Biochemist: Which surface does this antibody Fv cover on its target, the ArnR1-like winged helix-turn-helix domain-containing protein from Virgibacillus?

Target: MKTGKEIKKQNNLNLIEVSILVNLRKHRGRLVTVDLISKNPEDQTLIHKYIDGLVKKEFVEKIGEDAYRLSVHGAKLELLQA

Starting Fv: VH: EVQLVESGGGLVQPGRSLRLSCTASGFTSDSDLSSWVRQAPGKGLEWVAEIQAEAYDSHTEYAESVKGRFTISRDDSKSIVYLQMNSLRTEDTALYYCTREYPESDDSDPYTYSLRFVWGKGTTVTVSS VL: DIQMTQSPSSVSASVGDRVTITCRASQSGPIVVNWYQQKPGKAPKLLIYANKRLESGVPSRFSGSGSGTDFTLTISSLQPEDFASYFCQQITSYPVTFGGGTKVEME

Predicted complex (target, then binder):
């Protein structure tokens, strides 16, 4: 089993991407929109900027154009706080 | 083709228990959300309980009307979702559907998914003196 | 809890009519809504998920829209097979809740 540092380093996740994943875990496998991930407008700007990178890394599944859900891969990551 | 078959319904007296089973066939996803939804005769739909796949810690949620009396569980090795119904009341009388929601890859975009939703035909629970 | 108030409770319509069904959420905020069709003696069938996405195999005459508290299912040109009951469902907040239903029947 890889440690959280090894997973983060191996997957090249920054703190914003980790924060998005931590917030997505609150919704588990439920479909969400960006404003459900965070109601804070400044957070939403950051989420829009970084979430497609998480999709390409297969930690997040994009559902249509405007919705997302945590993937199995993303759900199983061990996430560490900086 | 994904199919869901419910079983375990019947006629019981108030205060008794039943266990419903929902057996899935043709199912290949390990990231589903499974639910029970009931419909009383001549009435609308009422969500009862949800259980998510093991990848999501098998998270469960319940309607307030059944919390503490009903327990949803799953055995993924058998492709079965259960609803244990204890302390049954007359107002629990309904047709109980199991449902499953899961992602499939979108043919036109490798990074995009569509959700699929499957319902069984239901199993009837009647709680009567 | 988020209650979904669905209107109208019934509508009489003819083949070819445009039918609009509305659900209003009791709380403001981002809400994800699904729409179902149910014929007598049958399980509900999903039509729309995530407010506006058509489920596979659903005809394009069905469309979903809305945001905030107001959500709409539209049938652009009613067909004979569309006489049925329709339900909205919000999945954003537990408990998951359905609207009370709308029966679309032949005039």
């Amino acid at each position: 089993m890889k440690t959280g540092k090894e997973i983060k380093k191996q997957n090249n996740l920054n703190l914003i991407e980790v924060s998005i994943l931590v917030n997505l875990r609150k919704h588990r496998g439920r479909l969400v929109t960006v404003d459900l991930i965070s109601k804070n407008p400044e957070d939403q700007t950051l989420i829009h900027k970084y979430i497609d990178g998480l999709v390409k890394k297969e930690f997040v599944e994009k559902i249509g154009e405007d919705a997302y859900r945590l993937s199995v891969h993303g759900a199983k990551l061990e996430l560490l706080q900086a | 083709e994904v199919q869901l078959v419910e079983s375990g319904g019947g006629l019981v007296q108030p205060g008794r228990s039943l266990r419903l089973s929902c057996t899935a066939s043709g199912f290949t996803s390990d990231s589903d959300l499974s639910s029970w939804v009931r419909q009383a005769p001549g009435k609308g739909l009422e969500w009862v309980a949800e259980i998510q796949a093991e990848a999501y810690d098998s998270h469960t949620e319940y309607a307030e009307s059944v919390k503490g009396r009903f327990t949803i569980s799953r055995d993924d090795s058998k492709s079965i979702v259960y609803l244990q119904m204890n302390s049954l009341r007359t107002e629990d009388t309904a047709l109980y559907y199991c449902t499953r929601e899961y992602p499939e890859s979108d043919d036109s975009d490798p990074y995009t998914y569509s959700l699929r939703f499957v319902w069984g035909k239901g199993t009837t629970v009647t709680v009567s003196s | 809890d988020i209650q979904m108030t669905q209107s109208p409770s019934s509508v009489s319509a003819s083949v070819g009519d445009r039918v609009t069904i509305t659900c209003r959420a009791s709380q403001s905020g981002p809400i994800v809504v699904n729409w179902y069709q149910q014929k007598p003696g049958k399980a509900p069938k999903l039509l729309i998920y995530a407010n506006k996405r058509l489920e596979s195999g659903v005809p394009s005459r069905f469309s979903g829209s809305g945001s905030g508290t107001d959500f709409t299912l539209t049938i652009s040109s009613l067909q004979p097979e569309d006489f049925a009951s329709y339900f909205c469902q919000q999945i954003t907040s537990y408990p998951v809740t359905f609207g009370g239903g709308t029966k679309v029947e032949m005039e």

Structural biologist: Mainly the Arg28 to Thr33 loop and the strands and turn from Glu61 to Leu70, plus neighbouring helices. Every structure and outcome here is a model's prediction, untested by experiment. Numbering is sequential along each chain; antibody residues are marked heavy or light, and the rest are the target's.

Biochemist: The first mutant changes heavy leucine 33 to isoleucine, heavy threonine 112 to glutamine and light isoleucine 31 to serine. The leucine touches Gly29 and Arg30, the threonine Gly64. Is it a stronger binder than the start?

Structural biologist: Yes, predicted stronger, making it the running best. Heavy Ile33 keeps Arg30, and heavy Gln112 takes over hydrogen bonding to Gly64's backbone from heavy Tyr113. Either substitution may help.

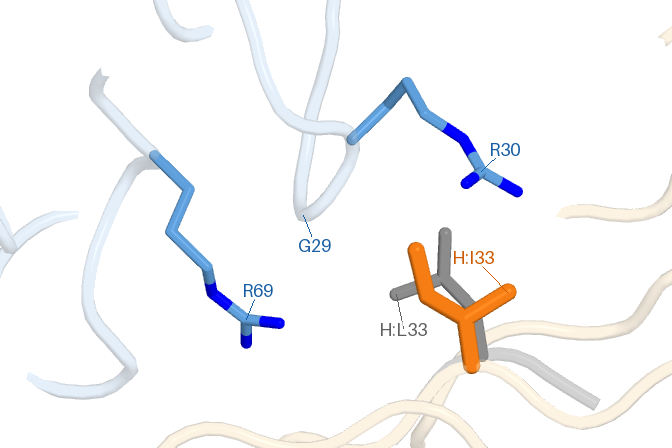
Heavy leucine 33 to isoleucine near Gly29 and Arg30, with the old side chain gray, the new orange and the target blue. Here and below, any dashes link polar atoms that lie close in one sampled model; some don't hold up in repeat predictions, and the text doesn't count them.

Biochemist: How does heavy alanine 55 to valine, heavy tyrosine 113 to arginine and light threonine 92 to leucine rank? The alanine meets Val72, the tyrosine Glu61 and Lys62.

Structural biologist: Far below the running best, as modelled, although heavy Arg113 forms a salt bridge with Glu61. Heavy Val55 shifts to Ala75 and Lys76, perhaps fitting poorly.

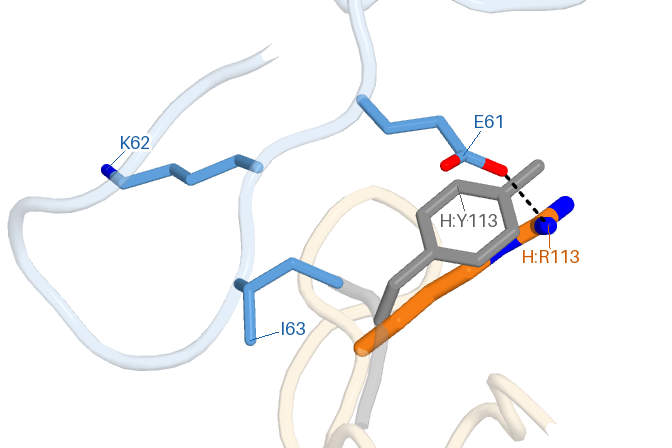
Heavy tyrosine 113 to arginine near Glu61 and Lys62.

Biochemist: What happens to affinity with heavy aspartate 57 to glycine, glutamate 101 to aspartate and leucine 115 to isoleucine? The originals respectively graze Arg28, pair with Arg30 and touch Ile63.

Structural biologist: Predicted affinity falls sharply. Only the Ile63 contact survives; the shorter aspartate probably cannot reach Arg30.

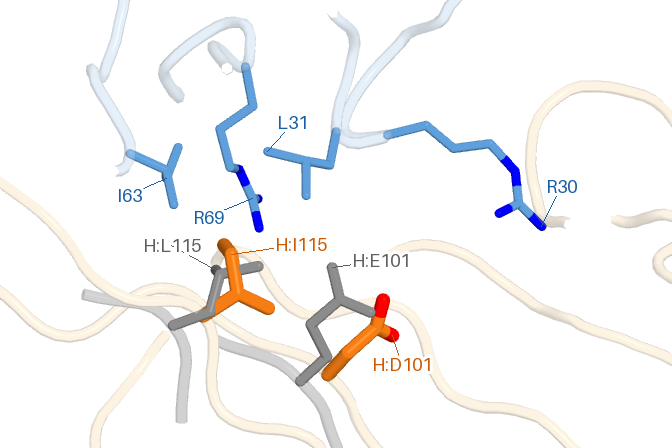
Heavy leucine 115 to isoleucine and glutamate 101 to aspartate near Ile63 and Arg30.

Biochemist: Is binding stronger with heavy aspartate 30 to valine, glutamate 50 to aspartate and glutamine 112 to threonine? The glutamate pairs with Arg30; the glutamine bonds to Gly64.

Structural biologist: No, predicted weaker. The salt bridge persists, but heavy Thr112 merely rests against Gly64. Losing glutamine's bond may matter, though heavy Tyr113 regains its own.

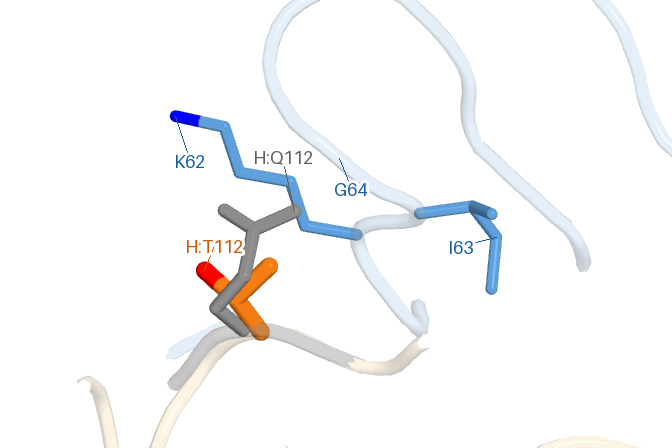
Heavy glutamine 112 to threonine near Gly64.

Biochemist: Where does heavy isoleucine 33 to leucine, tyrosine 113 to histidine and serine 114 to leucine rank? The isoleucine touches Arg30, the tyrosine Glu61 and Lys62.

Structural biologist: Far below the running best in the prediction. No reliable binding arrangement emerges, so contacts cannot explain it.

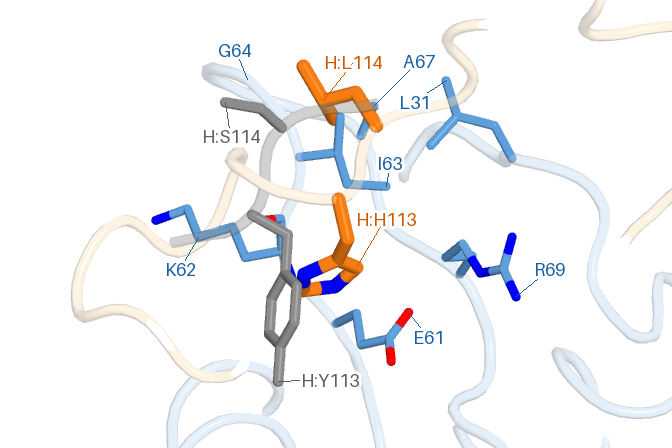
Heavy tyrosine 113 to histidine and serine 114 to leucine, overlaid on the earlier pose near Glu61 and Ile63.

Biochemist: How does affinity respond to heavy serine 31 to aspartate, tyrosine 56 to phenylalanine and aspartate 57 to glutamate? Serine and tyrosine hydrogen-bond to Arg69, the tyrosine also to Leu70's backbone.

Structural biologist: Computed affinity falls. Lacking the hydroxyl, heavy Phe56 loses both bonds, and heavy Asp31 approaches the similarly charged Glu61. Either could hurt.

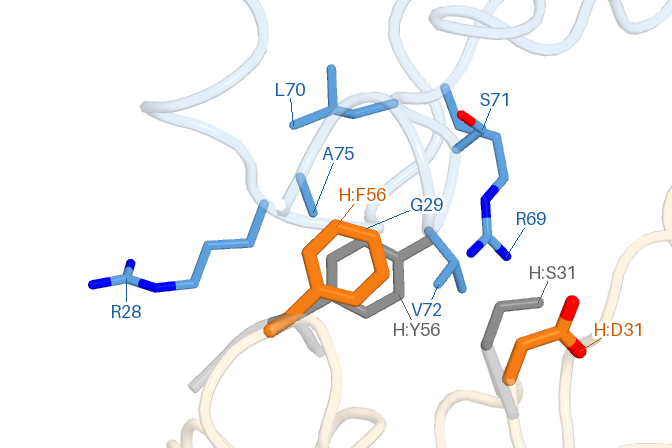
Heavy tyrosine 56 to phenylalanine and serine 31 to aspartate near Arg69 and Leu70.

Biochemist: Do heavy proline 103 to phenylalanine, tyrosine 113 to arginine and leucine 115 to glutamine strengthen binding? The proline touches Glu61 and Arg69, the tyrosine Glu61 and Lys62, the leucine Ile63.

Structural biologist: Yes, predicted stronger, and this becomes the running best. Heavy Phe103 lies against Ile63 and Arg69, heavy Arg113 pairs with Glu61 and reaches Ile63, and heavy Gln115 makes little contact. Better coverage of the strands may explain it.

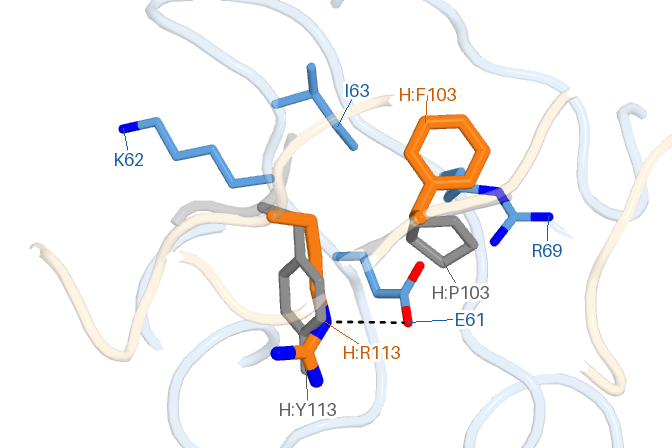
Heavy tyrosine 113 to arginine and proline 103 to phenylalanine near Glu61, Ile63 and Arg69.

Biochemist: How does heavy tyrosine 111 to serine, heavy arginine 113 to aspartate and light serine 93 to threonine rank? The tyrosine meets Lys56; the arginine pairs with Glu61.

Structural biologist: Below the running best, as modelled. The Lys56 packing goes, and heavy Asp113 probably repels Glu61.

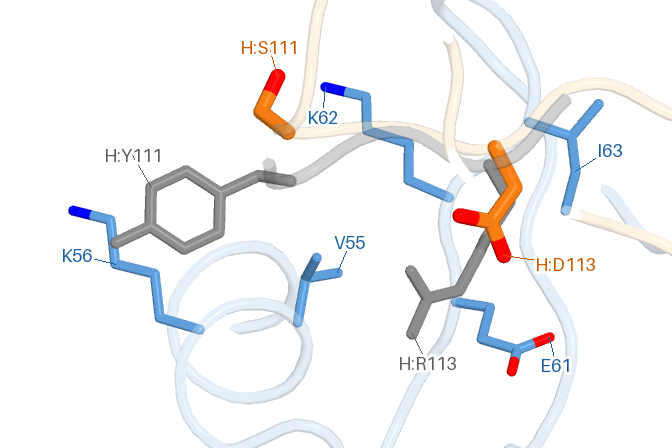
Heavy arginine 113 to aspartate and tyrosine 111 to serine near Glu61 and Lys56.

Biochemist: What happens with heavy serine 31 to tryptophan, heavy tyrosine 56 to methionine and light tyrosine 94 to glutamine? Both heavy residues bond to Arg69; the light one brushes Arg30.

Structural biologist: Predicted affinity falls. Tryptophan and glutamine add packing, but heavy Met56 retains only Ala75, and the lost hydrogen bonds plausibly outweigh those gains.

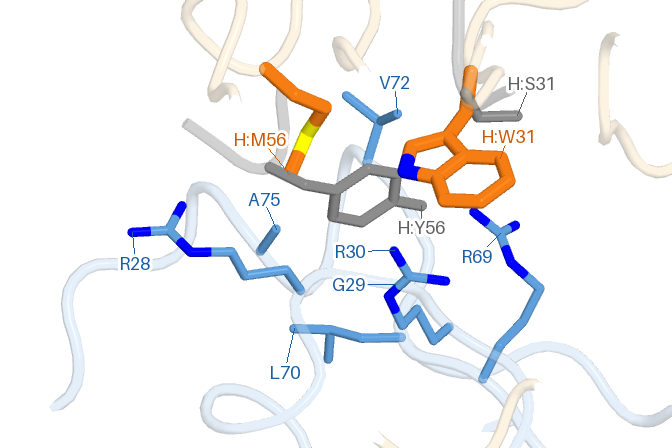
Heavy tyrosine 56 to methionine and serine 31 to tryptophan near Arg69 and Ala75.

Biochemist: Is binding stronger with heavy histidine 59 to leucine, heavy phenylalanine 103 to methionine and light tyrosine 94 to phenylalanine? The histidine touches Arg28, heavy Phe103 Ile63 and Arg69.

Structural biologist: No, predicted weaker. Those contacts persist, but heavy Tyr56 loses its Arg69 bond, a possible indirect cost.

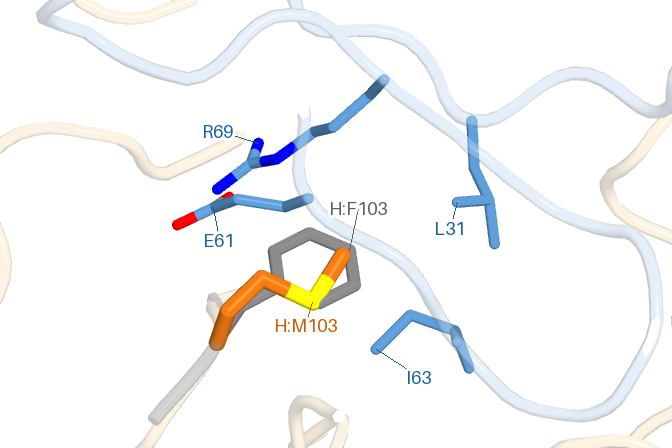
Heavy phenylalanine 103 to methionine near Ile63 and Arg69.

Biochemist: Where does heavy aspartate 30 to leucine, light proline 30 to arginine and light isoleucine 91 to valine rank? The proline has no stable contact; the isoleucine meets Arg30 and Leu31.

Structural biologist: Predicted level with the running best, which stays. Light Arg30 pairs with target Asp35 but nears Lys39, while light Val91 loses Leu31. These effects may cancel.

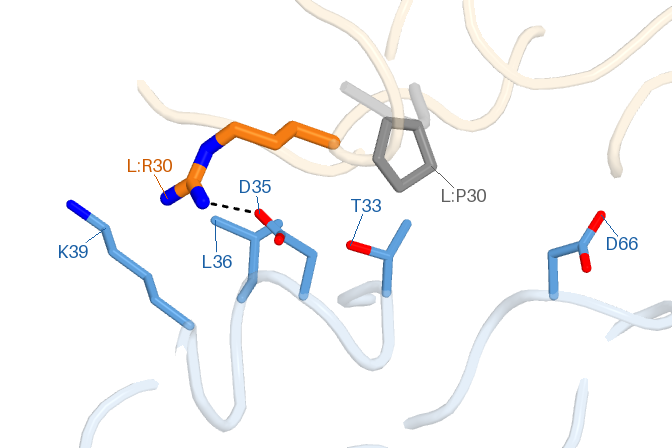
Light proline 30 to arginine near Asp35 and Lys39.

Biochemist: How does affinity respond to heavy aspartate 30 to threonine, heavy tyrosine 111 to arginine and light valine 32 to alanine? The tyrosine rests on Lys56; the others only skim the target.

Structural biologist: Modelled affinity falls. Heavy Arg111 loses that packing and light Ile91 its bond to Arg30; both may contribute.

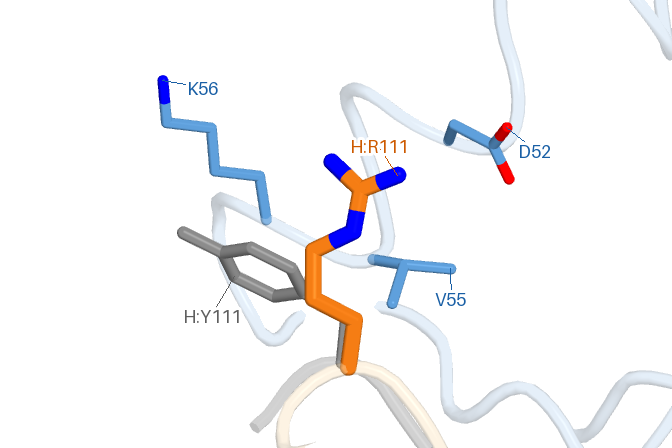
Heavy tyrosine 111 to arginine near Val55 and Lys56.

Biochemist: Do heavy glutamine 52 to arginine, heavy phenylalanine 103 to glutamate and light proline 30 to serine strengthen binding? The glutamine bonds to Gly29's backbone; the phenylalanine covers Ile63 and Arg69.

Structural biologist: No, predicted far weaker, with no dependable pose. Repulsion near Arg28 or Glu61 is only a guess.

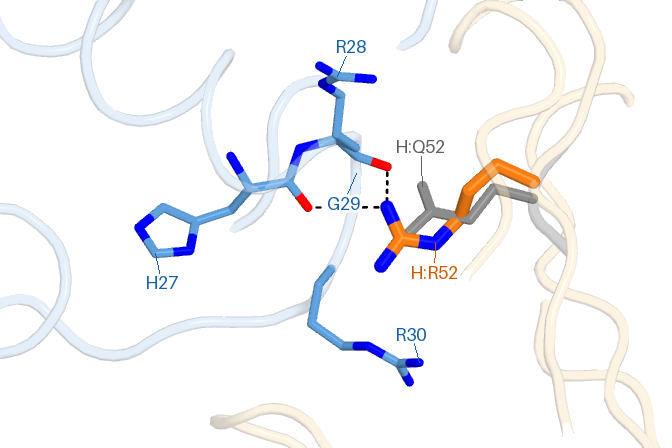
Heavy glutamine 52 to arginine near Arg28 and Gly29.

Biochemist: How does heavy glutamate 50 to isoleucine, heavy tyrosine 56 to arginine and light tyrosine 94 to arginine rank? Heavy Tyr56 spans Arg28 and Arg69; the others graze Arg30.

Structural biologist: Far below the running best in the prediction, with placement uncertain. Added positive charge probably suits this arginine-rich surface poorly.

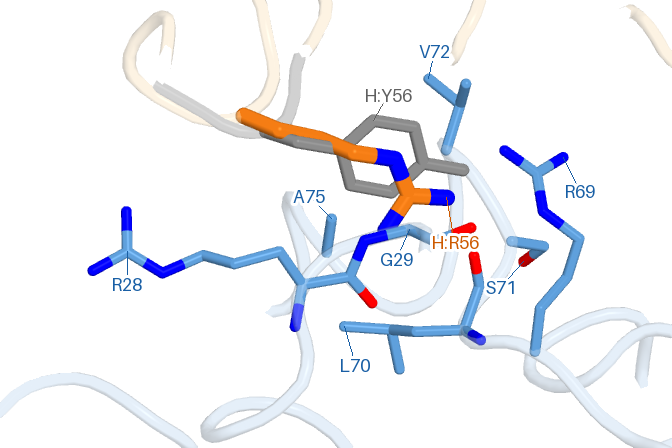
Heavy tyrosine 56 to arginine, overlaid on the earlier pose near Arg28 and Arg69.

Biochemist: What happens with heavy tyrosine 56 to aspartate, heavy glutamine 112 to tryptophan and light arginine 53 to histidine? The tyrosine bonds to Arg69 and Leu70; the others touch Gly64.

Structural biologist: Expected affinity falls steeply. Tryptophan and histidine gain Glu65, but heavy Asp56 only brushes Ala75, suggesting the ring's contacts are missed.

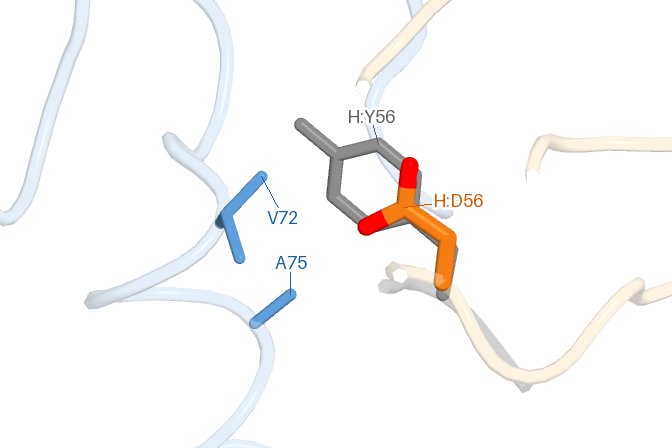
Heavy tyrosine 56 to aspartate near Val72 and Ala75, with the old binder overlaid on the new pose.

Biochemist: Is binding stronger with heavy isoleucine 33 to leucine, heavy glutamate 101 to lysine and light isoleucine 91 to valine? Both isoleucines contact Arg30; the glutamate now grazes Leu31.

Structural biologist: No, predicted far weaker. None of the replacements holds a contact, perhaps because the lysine repels Arg30.

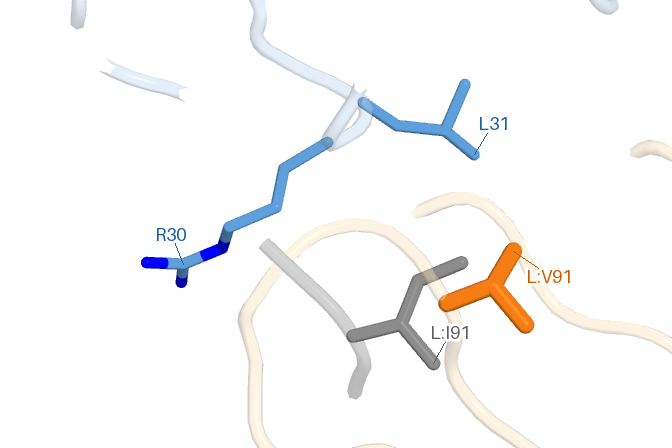
Light isoleucine 91 to valine near Arg30 and Leu31.

Biochemist: Where does heavy arginine 113 to tyrosine, light lysine 52 to serine and light tyrosine 94 to valine rank? The arginine pairs with Glu61; the others hardly engage.

Structural biologist: Computed level with the running best, which stays. Heavy Tyr113 keeps the packing and the Lys62 backbone bond, so the salt bridge seems dispensable.

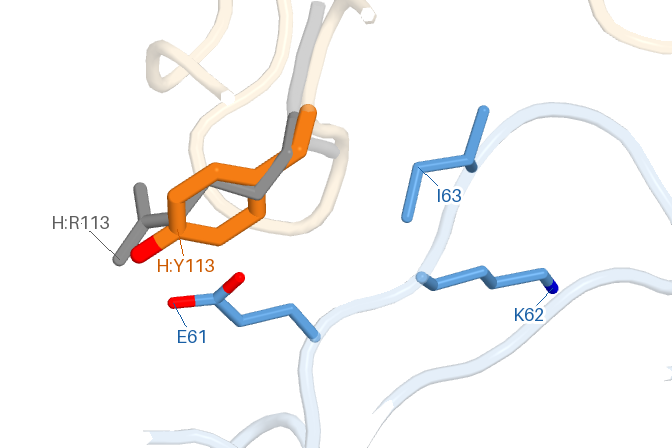
Heavy arginine 113 to tyrosine near Glu61 and Lys62.

Biochemist: What happens with heavy glutamine 52 to tryptophan, light valine 32 to aspartate and light alanine 50 to valine? The glutamine bonds to Gly29; the others make glancing contacts.

Structural biologist: Predicted affinity falls. Tryptophan trades that bond for packing, and both light replacements meet Leu31. The lost bond, or a charge against leucine, may be responsible.

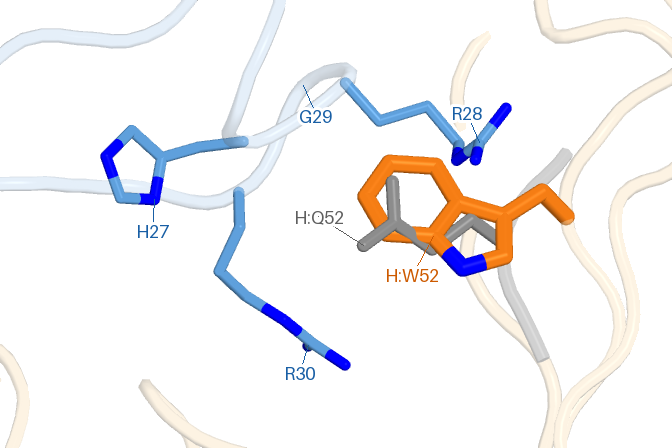
Heavy glutamine 52 to tryptophan near Arg28, Gly29 and Arg30.

Biochemist: Which design is best overall?

Structural biologist: The seventh mutant, predicted to bind far better than the start. It carries heavy Ile33, Phe103, Gln112, Arg113 and Gln115, plus light Ser31.

Final Fv: VH: EVQLVESGGGLVQPGRSLRLSCTASGFTSDSDISSWVRQAPGKGLEWVAEIQAEAYDSHTEYAESVKGRFTISRDDSKSIVYLQMNSLRTEDTALYYCTREYFESDDSDPYQRSQRFVWGKGTTVTVSS VL: DIQMTQSPSSVSASVGDRVTITCRASQSGPSVVNWYQQKPGKAPKLLIYANKRLESGVPSRFSGSGSGTDFTLTISSLQPEDFASYFCQQITSYPVTFGGGTKVEME

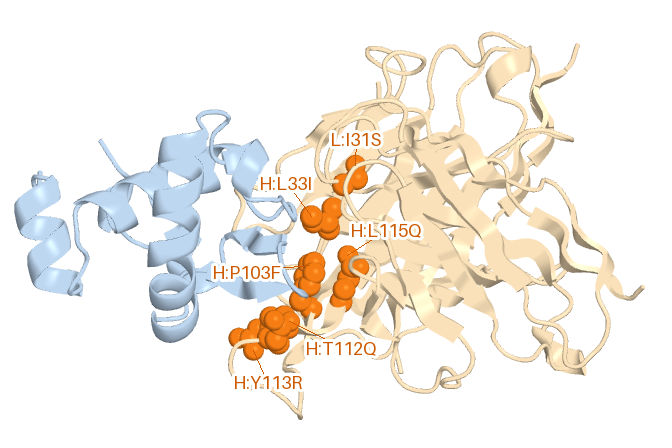
The final complex, target pale blue and binder pale orange, with substituted side chains as orange spheres.

Biochemist: What does this target want from a binder?

Structural biologist: Substitutions come in groups, so individual roles are inferred. The predictions favor tyrosine at heavy 56, offering a ring for packing and hydrogen bonds to Arg69 and Leu70, and glutamines at heavy 52 and 112 for the backbones of Gly29 and Gly64. They favor aromatics at heavy 103 and 111, over Ile63 and Lys56 respectively, and arginine or tyrosine at heavy 113 beside Glu61. Around Arg30 and Leu31, they prefer isoleucines at heavy 33 and light 91, with glutamate at heavy 101. They disfavor acids near Glu61, added positive charge facing the target's arginines, and bulk gained at the cost of hydrogen bonds.